# Tuning a Two-Helix Minibinder Against a Glutaredoxin Domain

The target is a glutaredoxin domain-containing protein from Salpingoecidae, and the sequence used may be one domain of a longer chain. Glutaredoxins are small enzymes that handle thiol-disulfide chemistry, typically through a short cysteine-containing motif. The binder is a minibinder of 69 residues.

Target sequence: MGQYLSAGSSDNTTNNMSANAIVQSAITNNDLMVFSKSYCPFCTQAKRELSQAGLEYNVIELDQGAVSYDGQEAEGSDVQGIIKSQYKHRTVPAVFVKGKLLGGCDDTVAAIRNGKLKEMLA

Starting binder sequence: PWYERHRFSERELRREYRMLQARLQLQFERLLRSGRASNGELRRFFEFYDRQMDEFQDFMREQLRRLRQ

Predicted structure:
Amino acid sequence: MGQYLSAGSSDNTTNNMSANAIVQSAITNNDLMVFSKSYCPFCTQAKRELSQAGLEYNVIELDQGAVSYDGQEAEGSDVQGIIKSQYKHRTVPAVFVKGKLLGGCDDTVAAIRNGKLKEMLA
Amino acid sequence: PWYERHRFSERELRREYRMLQARLQLQFERLLRSGRASNGELRRFFEFYDRQMDEFQDFMREQLRRLRQ
């Protein structure tokens, strides 16, 4: 019996289900996925570093109201809520590699610079 | 007080959210433009900013739940 069902599903709303679907689809469909806020300098830095490393990534901006992804719609706040509850990552950026949480800006920059990120993507 | 009797519309809630964000963003931009903030100071302020936005989001979720009932 799984004890870890409760956080996301305890809201029991259509928005929570849609937000979960967005997170799961986004991290599954994109080898490198960034959840971001447009005004966050750490998000800007992470995106810049990824671009300069020649890596392709996708972005969902959580501060622009409703998010539409893969036929689902939810508020950005609900999408971030799923990341906080399911992955225990409370800040932005939240960077996922091949469906697994890499971390935030510092984790991303470190992984770029030591070659780990390109290895994870290979 | 009037806000206790007022049923906030979704549009009003979104407006208040953006106004709060604009105020916090201005404070953050001042800190960033000072050129004197360490990475730790920027991170601490952003975590405070994000927490304020999270608290308002919780308020919004409760208000929207009431509207949908």

Every structure and every change in binding described here was calculated, not measured at the bench.

The starting design met the target with two helices. In helix 1, the binder's Q21 packed against the target's Y39, F28 against P41, and R14 formed a salt bridge with E75. Helix 2 carried more of the contact. Its F46 lay on Y39 and C40, Y49 also touched Y39, and R43 packed on F42 while pairing with the acidic D106. Further along, D50 and D54 formed salt bridges with the target's K37 and K84, Q57 packed on S77, and R61 paired with D78. The surface to be matched was therefore a greasy, aromatic patch (Y39 to F42) with charged residues around it.

Each step below changed the best design so far, called the reference. If predicted binding improved, the new design became the reference; otherwise its swaps were dropped. Try guessing each result from the swaps before reading on.

1. Step 1 made a single swap in helix 2, F46I. It was predicted to weaken binding, so the starting design stayed the reference. F46 had packed on the target's Y39 and C40, and the variant could not be placed reliably, so its new contacts are unknown. Isoleucine is still greasy but has no aromatic ring, which probably matters beside a tyrosine.

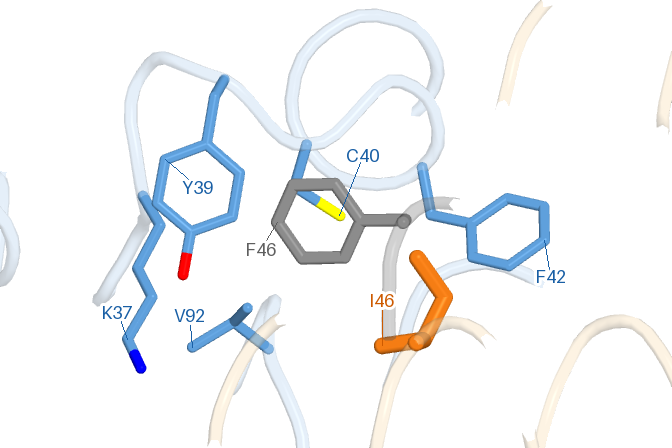
Close-up of F46I with the target's K37, Y39, C40, F42 and V92; the old side chain is gray, the new one orange and the target's residues blue. Here and below, any dashes link polar atoms that lie close in one sampled model; only those that persist from model to model count as bonds in the text.

2. Step 2 combined F28R in helix 1 with L42D and D50E in helix 2. Computed binding went down, and the reference was kept. F28 had packed on the target's P41 and D50 had paired with K37, while L42 had no steady contact. No dependable model of the variant emerged. Trading greasy F28 for a charged arginine may have cost the contact with P41, but the three swaps cannot be separated.

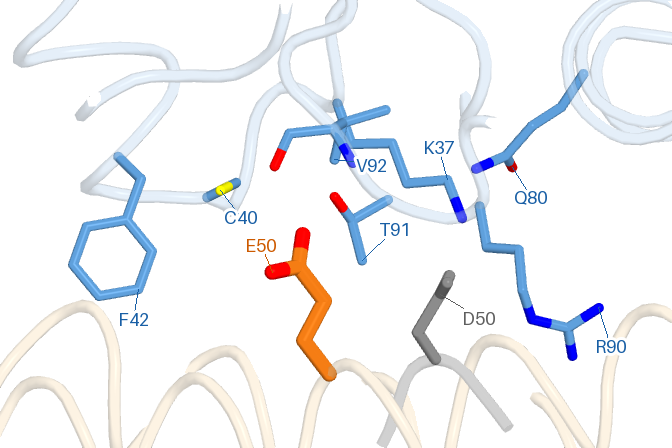
Close-up of D50E with the target's K37, C40, F42, Q80, R90, T91 and V92.

3. Step 3 joined Q21F in helix 1 to R43A and R68F in helix 2. The trio was predicted to weaken binding and was dropped. In the reference, Q21 lay on the target's Y39, R43 packed on F42 and paired with D106, and R68 only grazed N15. The variant's pose was too uncertain to read. Alanine has no charge to offer D106, a likely part of the loss, though the other swaps may share the blame.

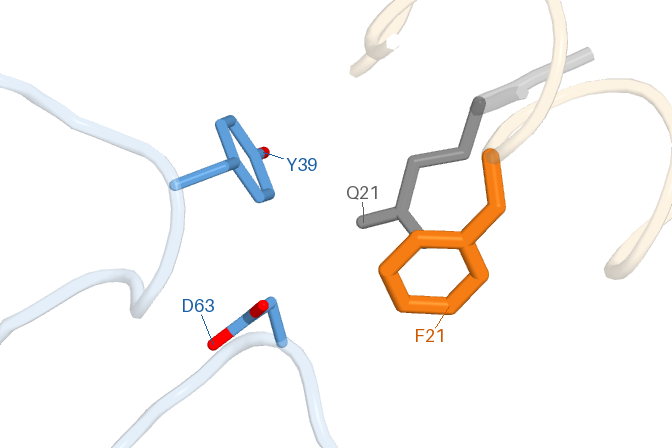
Close-up of Q21F, laid onto the earlier design's pose, with the target's Y39 and D63.

4. Step 4 paired L42R with R68S, both in helix 2. Computed binding barely moved, so the reference did not change. L42 had no steady partner on the target and R68 made only slight contact with N15. Although the variant's own pose was unclear, the flat result fits two positions that carried little of the interface.

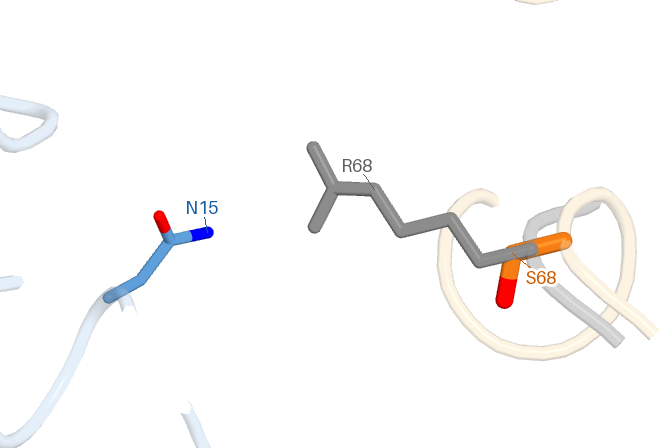
Close-up of R68S, laid onto the earlier design's pose, with the target's N15.

5. Step 5 tried F46L together with D54Y, again in helix 2. The pair was predicted to weaken binding, and the starting design remained the reference. F46 had covered the target's Y39 and C40, and D54 had formed a salt bridge with K84. The new side chains could not be positioned with confidence. Leucine lacks the ring and tyrosine lacks the negative charge, so either loss could plausibly contribute.

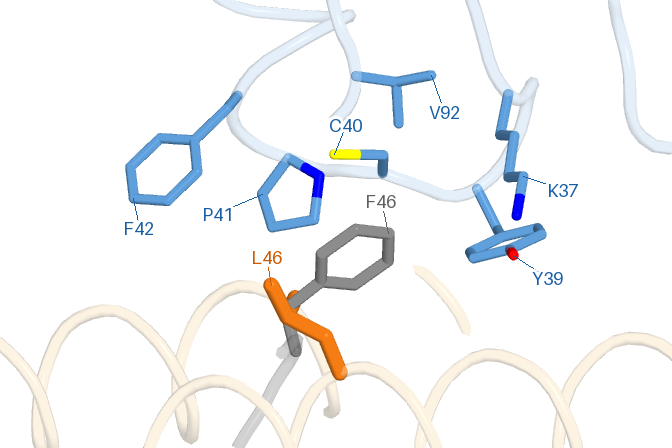
Close-up of F46L with the target's K37, Y39, C40, P41, F42 and V92.

6. Step 6 put two leucines into the binder, Q25L in helix 1 and M53L in helix 2. Together they were predicted to strengthen binding, and the design became the new reference. L25 still only brushed the target's Y39, as Q25 had, but L53 now packed on Y39 where M53 had held nothing steadily. The whole pose shifted: F28 gained contact with F42, while Y49 lost its packing on Y39. More greasy surface near the aromatic patch probably helped, though the two swaps were not tested apart.

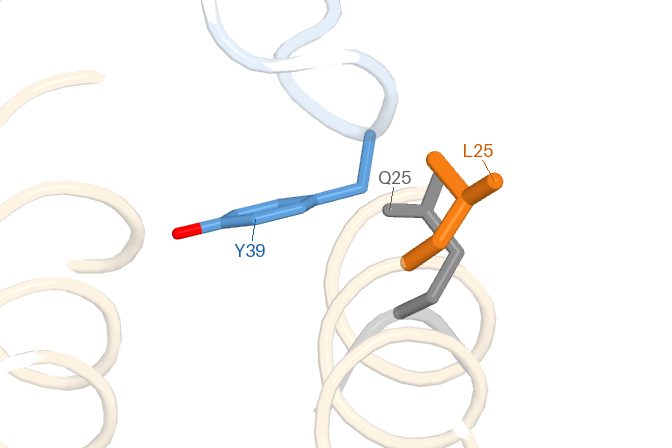
Close-up of Q25L, with the old binder laid onto the new pose, and the target's Y39.

7. Step 7 made one swap in helix 2, Q57R. Computed binding went up by a large margin, and R57 was carried forward. Q57 had only skimmed the target's L62, D63 and S77. R57 packed on S77, hydrogen-bonded to Q80 and to the backbone of L62, and sat near K37, a neighbor of like charge. L25 also came to pack on P41. The long, polar arginine probably gained more from its hydrogen bonds than it lost to that repulsion.

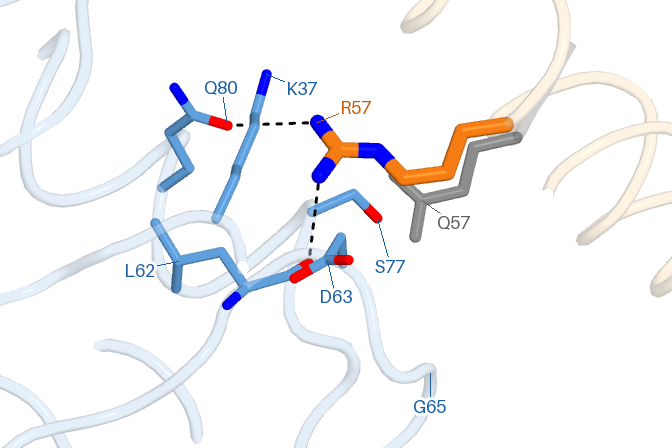
Close-up of Q57R with the target's K37, L62, D63, G65, S77 and Q80.

8. Step 8 combined Q21G and L24T in helix 1 with R57E in helix 2. Predicted binding fell sharply, so the reference kept all three original residues. Q21 had packed on the target's Y39, L24 had touched it lightly, and R57 had held L62, S77 and Q80. The variant yielded no trustworthy pose. Glycine has no side chain to pack with, which may explain part of the drop; the share due to each swap is unknown.

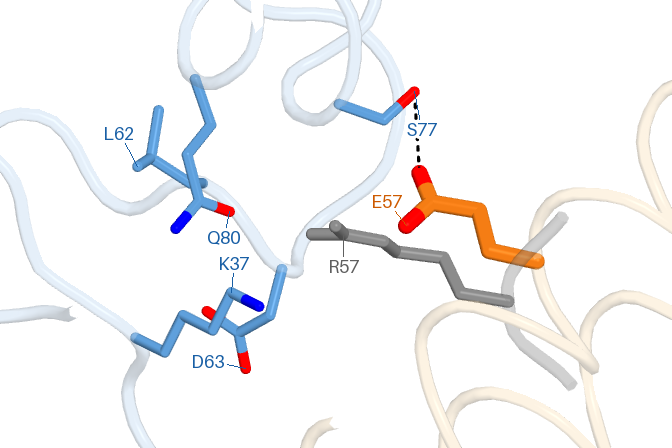
Close-up of R57E with the target's K37, L62, D63, S77 and Q80.

9. Step 9 brought together Q21I and F28P in helix 1 and L42I in helix 2. The combination was predicted to weaken binding greatly and was discarded. Q21 had rested on the target's Y39, F28 on P41 and F42, and L42 had lightly met F42. Where the new residues would sit remained unclear. Proline tends to disrupt helices, so F28P is a reasonable suspect, but not a proven one.

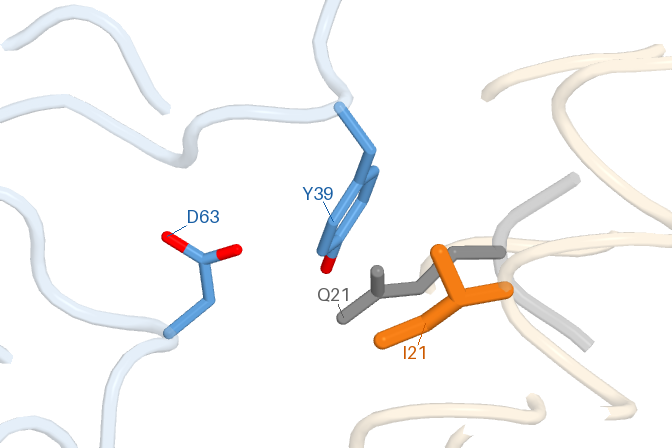
Close-up of Q21I with the target's Y39 and D63.

10. Step 10 tried D58E and Q63E, both in helix 2. Computed binding dropped a great deal, and the reference stood. The swapped positions themselves hardly changed: residue 58 still just touched the target's S77, and residue 63 still met nothing steadily. Elsewhere, L25 moved its packing from P41 to Y39, and R57 lost its hydrogen bond to Q80. That lost bond may be part of the cause, but such small local changes do not fully explain so large a fall.

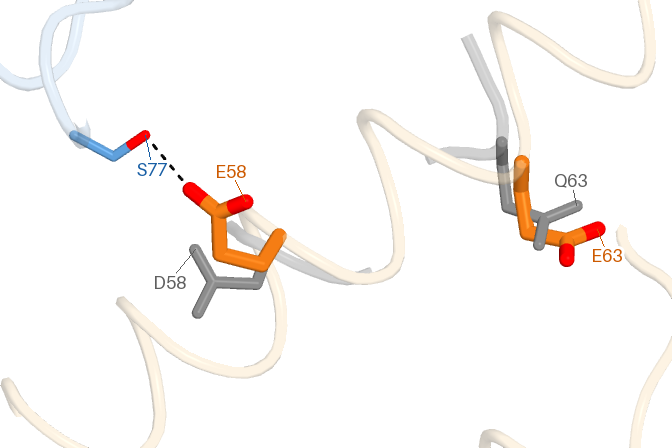
Close-up of D58E and Q63E with the target's S77.

11. Step 11 joined Q21L in helix 1 to F46L and R51K in helix 2. Binding was predicted to become much weaker, so none of the swaps was kept. By now F46 packed on the target's Y39, C40, P41 and F42, and Q21 on Y39, while R51 had no steady contact. The variant's interface could not be modelled firmly. Losing the aromatic ring at 46 is again a likely contributor, alongside the change at Q21.

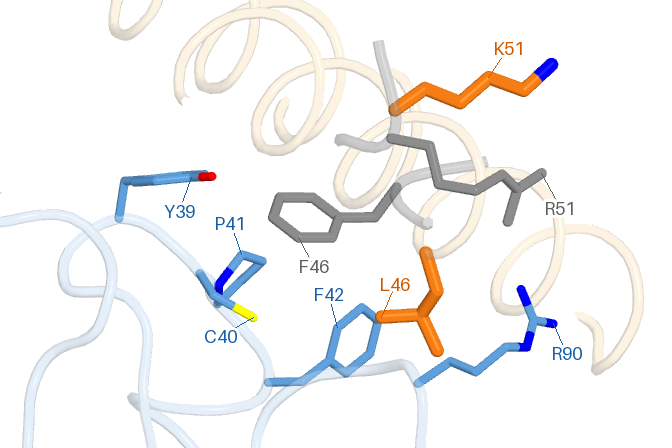
Close-up of F46L and R51K, laid onto the earlier design's pose, with the target's Y39, C40, P41, F42 and R90.

12. Step 12 made a lone swap in helix 2, R43H. Computed binding stayed about level, and R43 remained in the reference. R43 had packed on the target's F42 and formed a salt bridge with D106. H43 kept the packing on F42 and reached D106 through a hydrogen bond instead. One polar link to the acid seems to have stood in for the other.

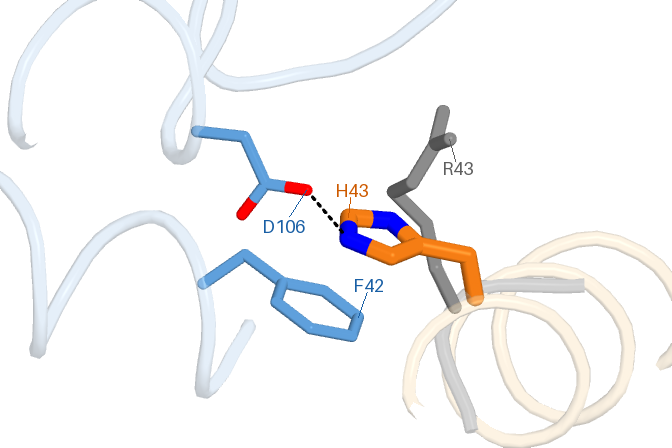
Close-up of R43H with the target's F42 and D106.

13. Step 13 combined Q21L in helix 1 with L42I and D54L in helix 2. It was predicted to weaken binding strongly, and the reference was unchanged. Q21 had packed on the target's Y39, L42 had lightly touched F42, and D54 now paired with K37. No clear pose came out for the variant. Leucine cannot form a salt bridge with a lysine, so D54L probably hurt, though Q21L and L42I came with it.

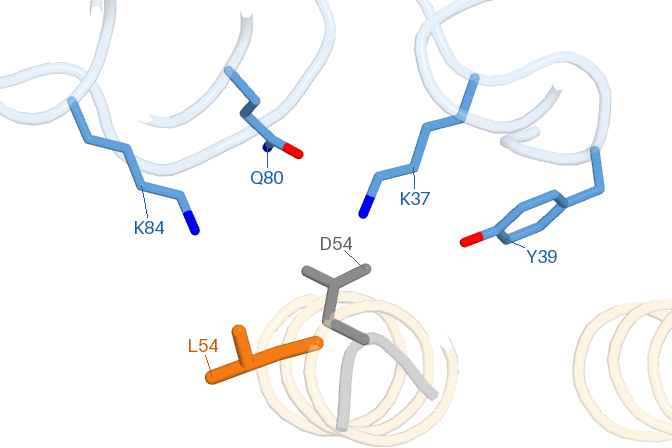
Close-up of D54L, laid onto the earlier design's pose, with the target's K37, Y39, Q80 and K84.

14. Step 14 tested Q63E by itself in helix 2. There was next to no change in predicted binding, and the reference kept Q63. Neither glutamine nor glutamate had a steady target contact, which suits the flat result. It also sheds light on step 10: Q63E alone does not account for that loss, so suspicion falls on D58E, acting alone or together with Q63E.

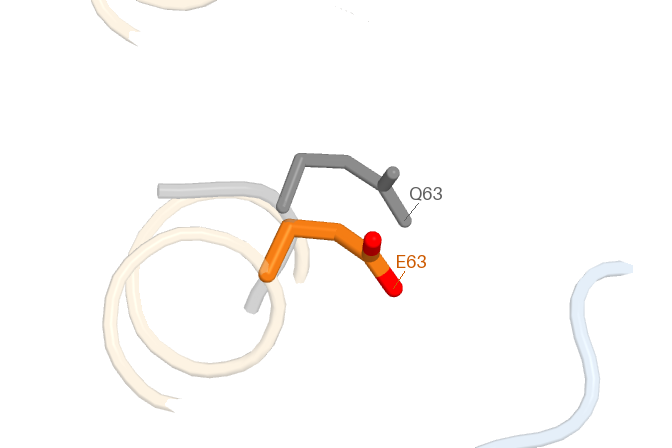
Close-up of Q63E, with no target residue near enough to draw.

15. Step 15 made three swaps in helix 2: F46E, D54N and R57E. Predicted binding fell steeply, and all three were rejected. F46 had covered the target's Y39 to F42, D54 had paired with K37, and R57 had bonded to Q80 and the backbone of L62. The variant could not be placed with any certainty. A charged glutamate is a poor match for a greasy patch, a probable factor among three that cannot be separated.

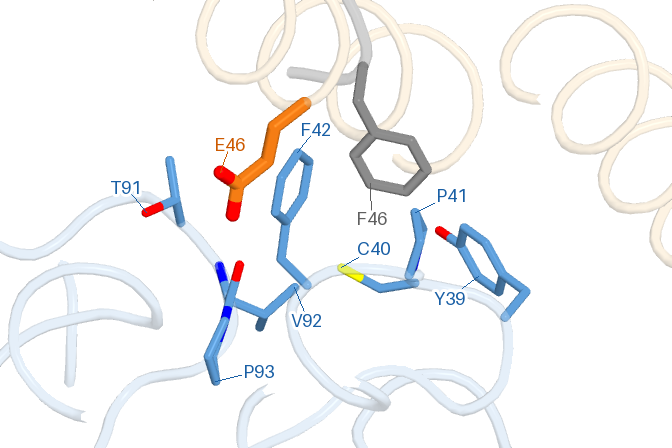
Close-up of F46E, laid onto the earlier design's pose, with the target's Y39, C40, P41, F42, T91, V92 and P93.

16. Step 16 combined L20M in helix 1 with N39H and R43H in helix 2. The set was predicted to strengthen binding, and it became the new reference. N39 had only skimmed the target's F42 and D106; H39 packed on D106 and hydrogen-bonded to it. H43 held F42 and D106 much as in step 12, and M20, like L20, touched nothing steadily. As R43H alone had changed little, the new polar contact from H39 is the likeliest source of the gain, though L20M was never tested apart.

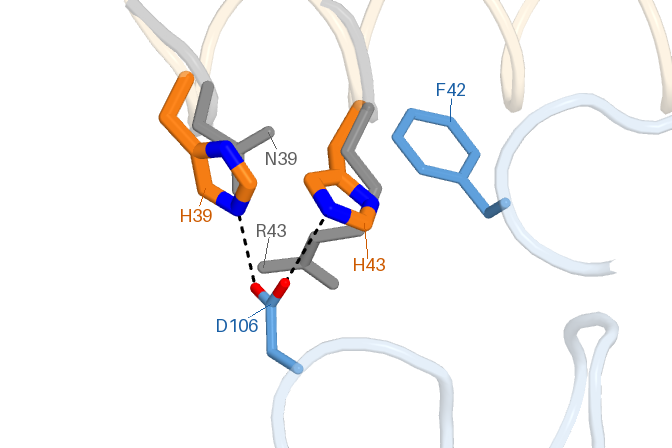
Close-up of R43H and N39H with the target's F42 and D106.

17. Step 17 swapped two helix 1 residues, R11A and M19L. Computed binding held roughly steady, so the reference was retained. Neither position had a steady target contact before or after, which probably explains why removing a charge at 11 and reshaping a greasy side chain at 19 mattered so little.

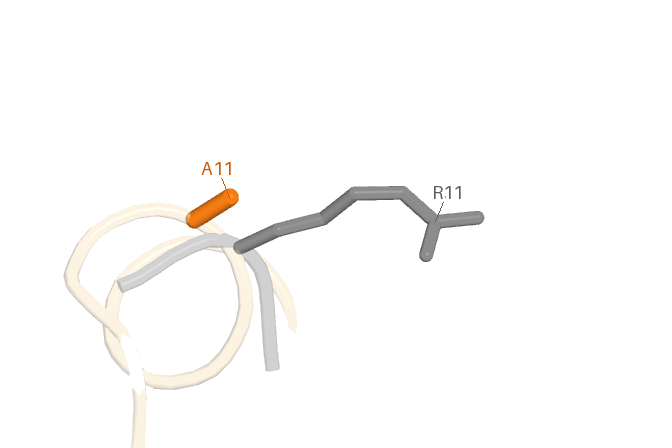
Close-up of R11A, with no target residue near enough to draw.

18. Step 18 joined Q21E and L25G in helix 1 to L42T in helix 2. Binding was predicted to weaken severely, and the reference survived. E21 only brushed the target's Y39, G25 lost P41 altogether, and T42 still lightly met F42. Contacts to D106 from H39 and H43 thinned, and Y17 left D63. Y49 and R57 gained contacts with Y39, and R57 with D63, without making up the difference. Losing the greasy side chain at 25 probably contributed.

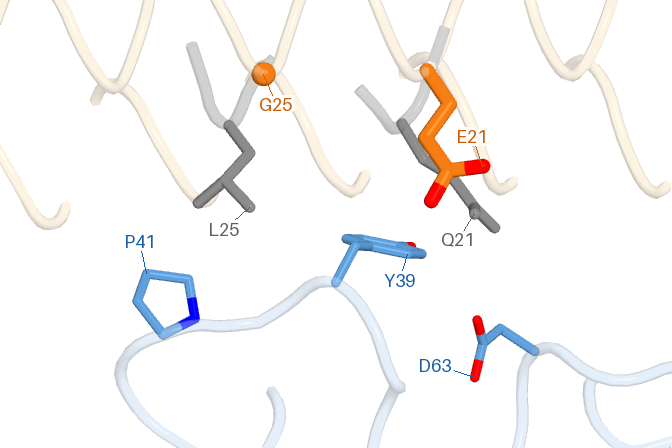
Close-up of Q21E and L25G with the target's Y39, P41 and D63.

19. Step 19 paired R5G, in a loop, with F48E in helix 2. Computed binding fell heavily, and the reference held. Neither R5 nor F48 had a steady target contact, and the variant's pose was unreliable, so the contacts do not explain the loss. One possibility is that F48 supports the binder's own fold, which a charged glutamate would disturb.

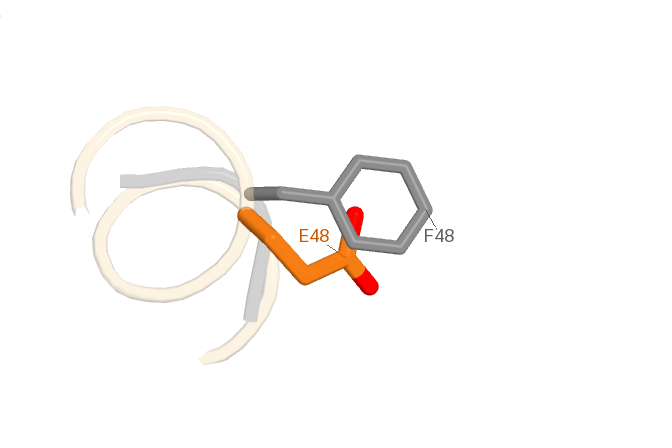
Close-up of F48E, laid onto the earlier design's pose, with no target residue near enough to draw.

The best design overall was the one from step 16, carrying L20M, Q25L, N39H, R43H, M53L and Q57R. Its binding was predicted to be far stronger than that of the starting design.

Final binder sequence: PWYERHRFSERELRREYRMMQARLLLQFERLLRSGRASHGELHRFFEFYDRQLDEFRDFMREQLRRLRQ

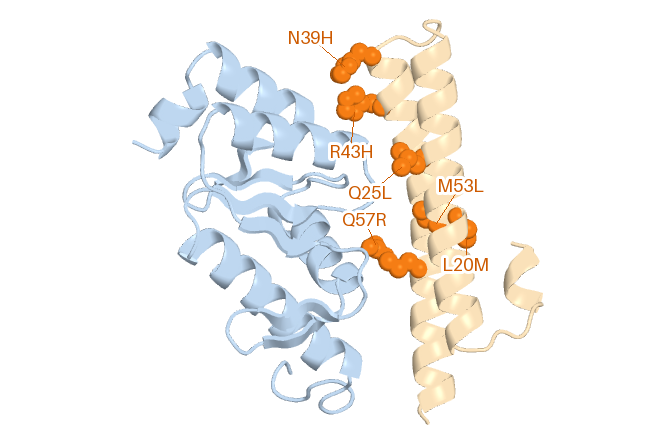
The whole final complex, with the target pale blue, the binder pale orange, and the side chains that differ from the start shown as orange spheres.

What does this target want from a binder? The predictions favor an aromatic side chain at 46, against the target's Y39 to F42. Isoleucine alone did worse there, and leucine and glutamate appeared only in losing combinations. Greasy residues at 25, 28 and 53 suit the same patch, though Q25L and M53L were only tested together. Glutamine at 21 is worth keeping: every combination that replaced it lost ground, but no swap there was tried alone.

Around the patch, polarity and charge count. Arginine at 57 has the clearest support, having brought a large predicted gain by itself through S77, Q80 and the backbone of L62. Acids at 50 and 54 can pair with K37, and replacements there fared poorly, always in company. Near D106, histidine at 43 is as good as arginine, and histidine at 39 looks helpful. R61, never varied, pairs with D78.

The predictions advise against putting charge at 46, losing bulk at 25, or assuming that a position without target contacts is free to change. Residues 11, 19 and 63 tolerated their swaps, but the losses involving D58E and F48E are a warning to test such positions one at a time.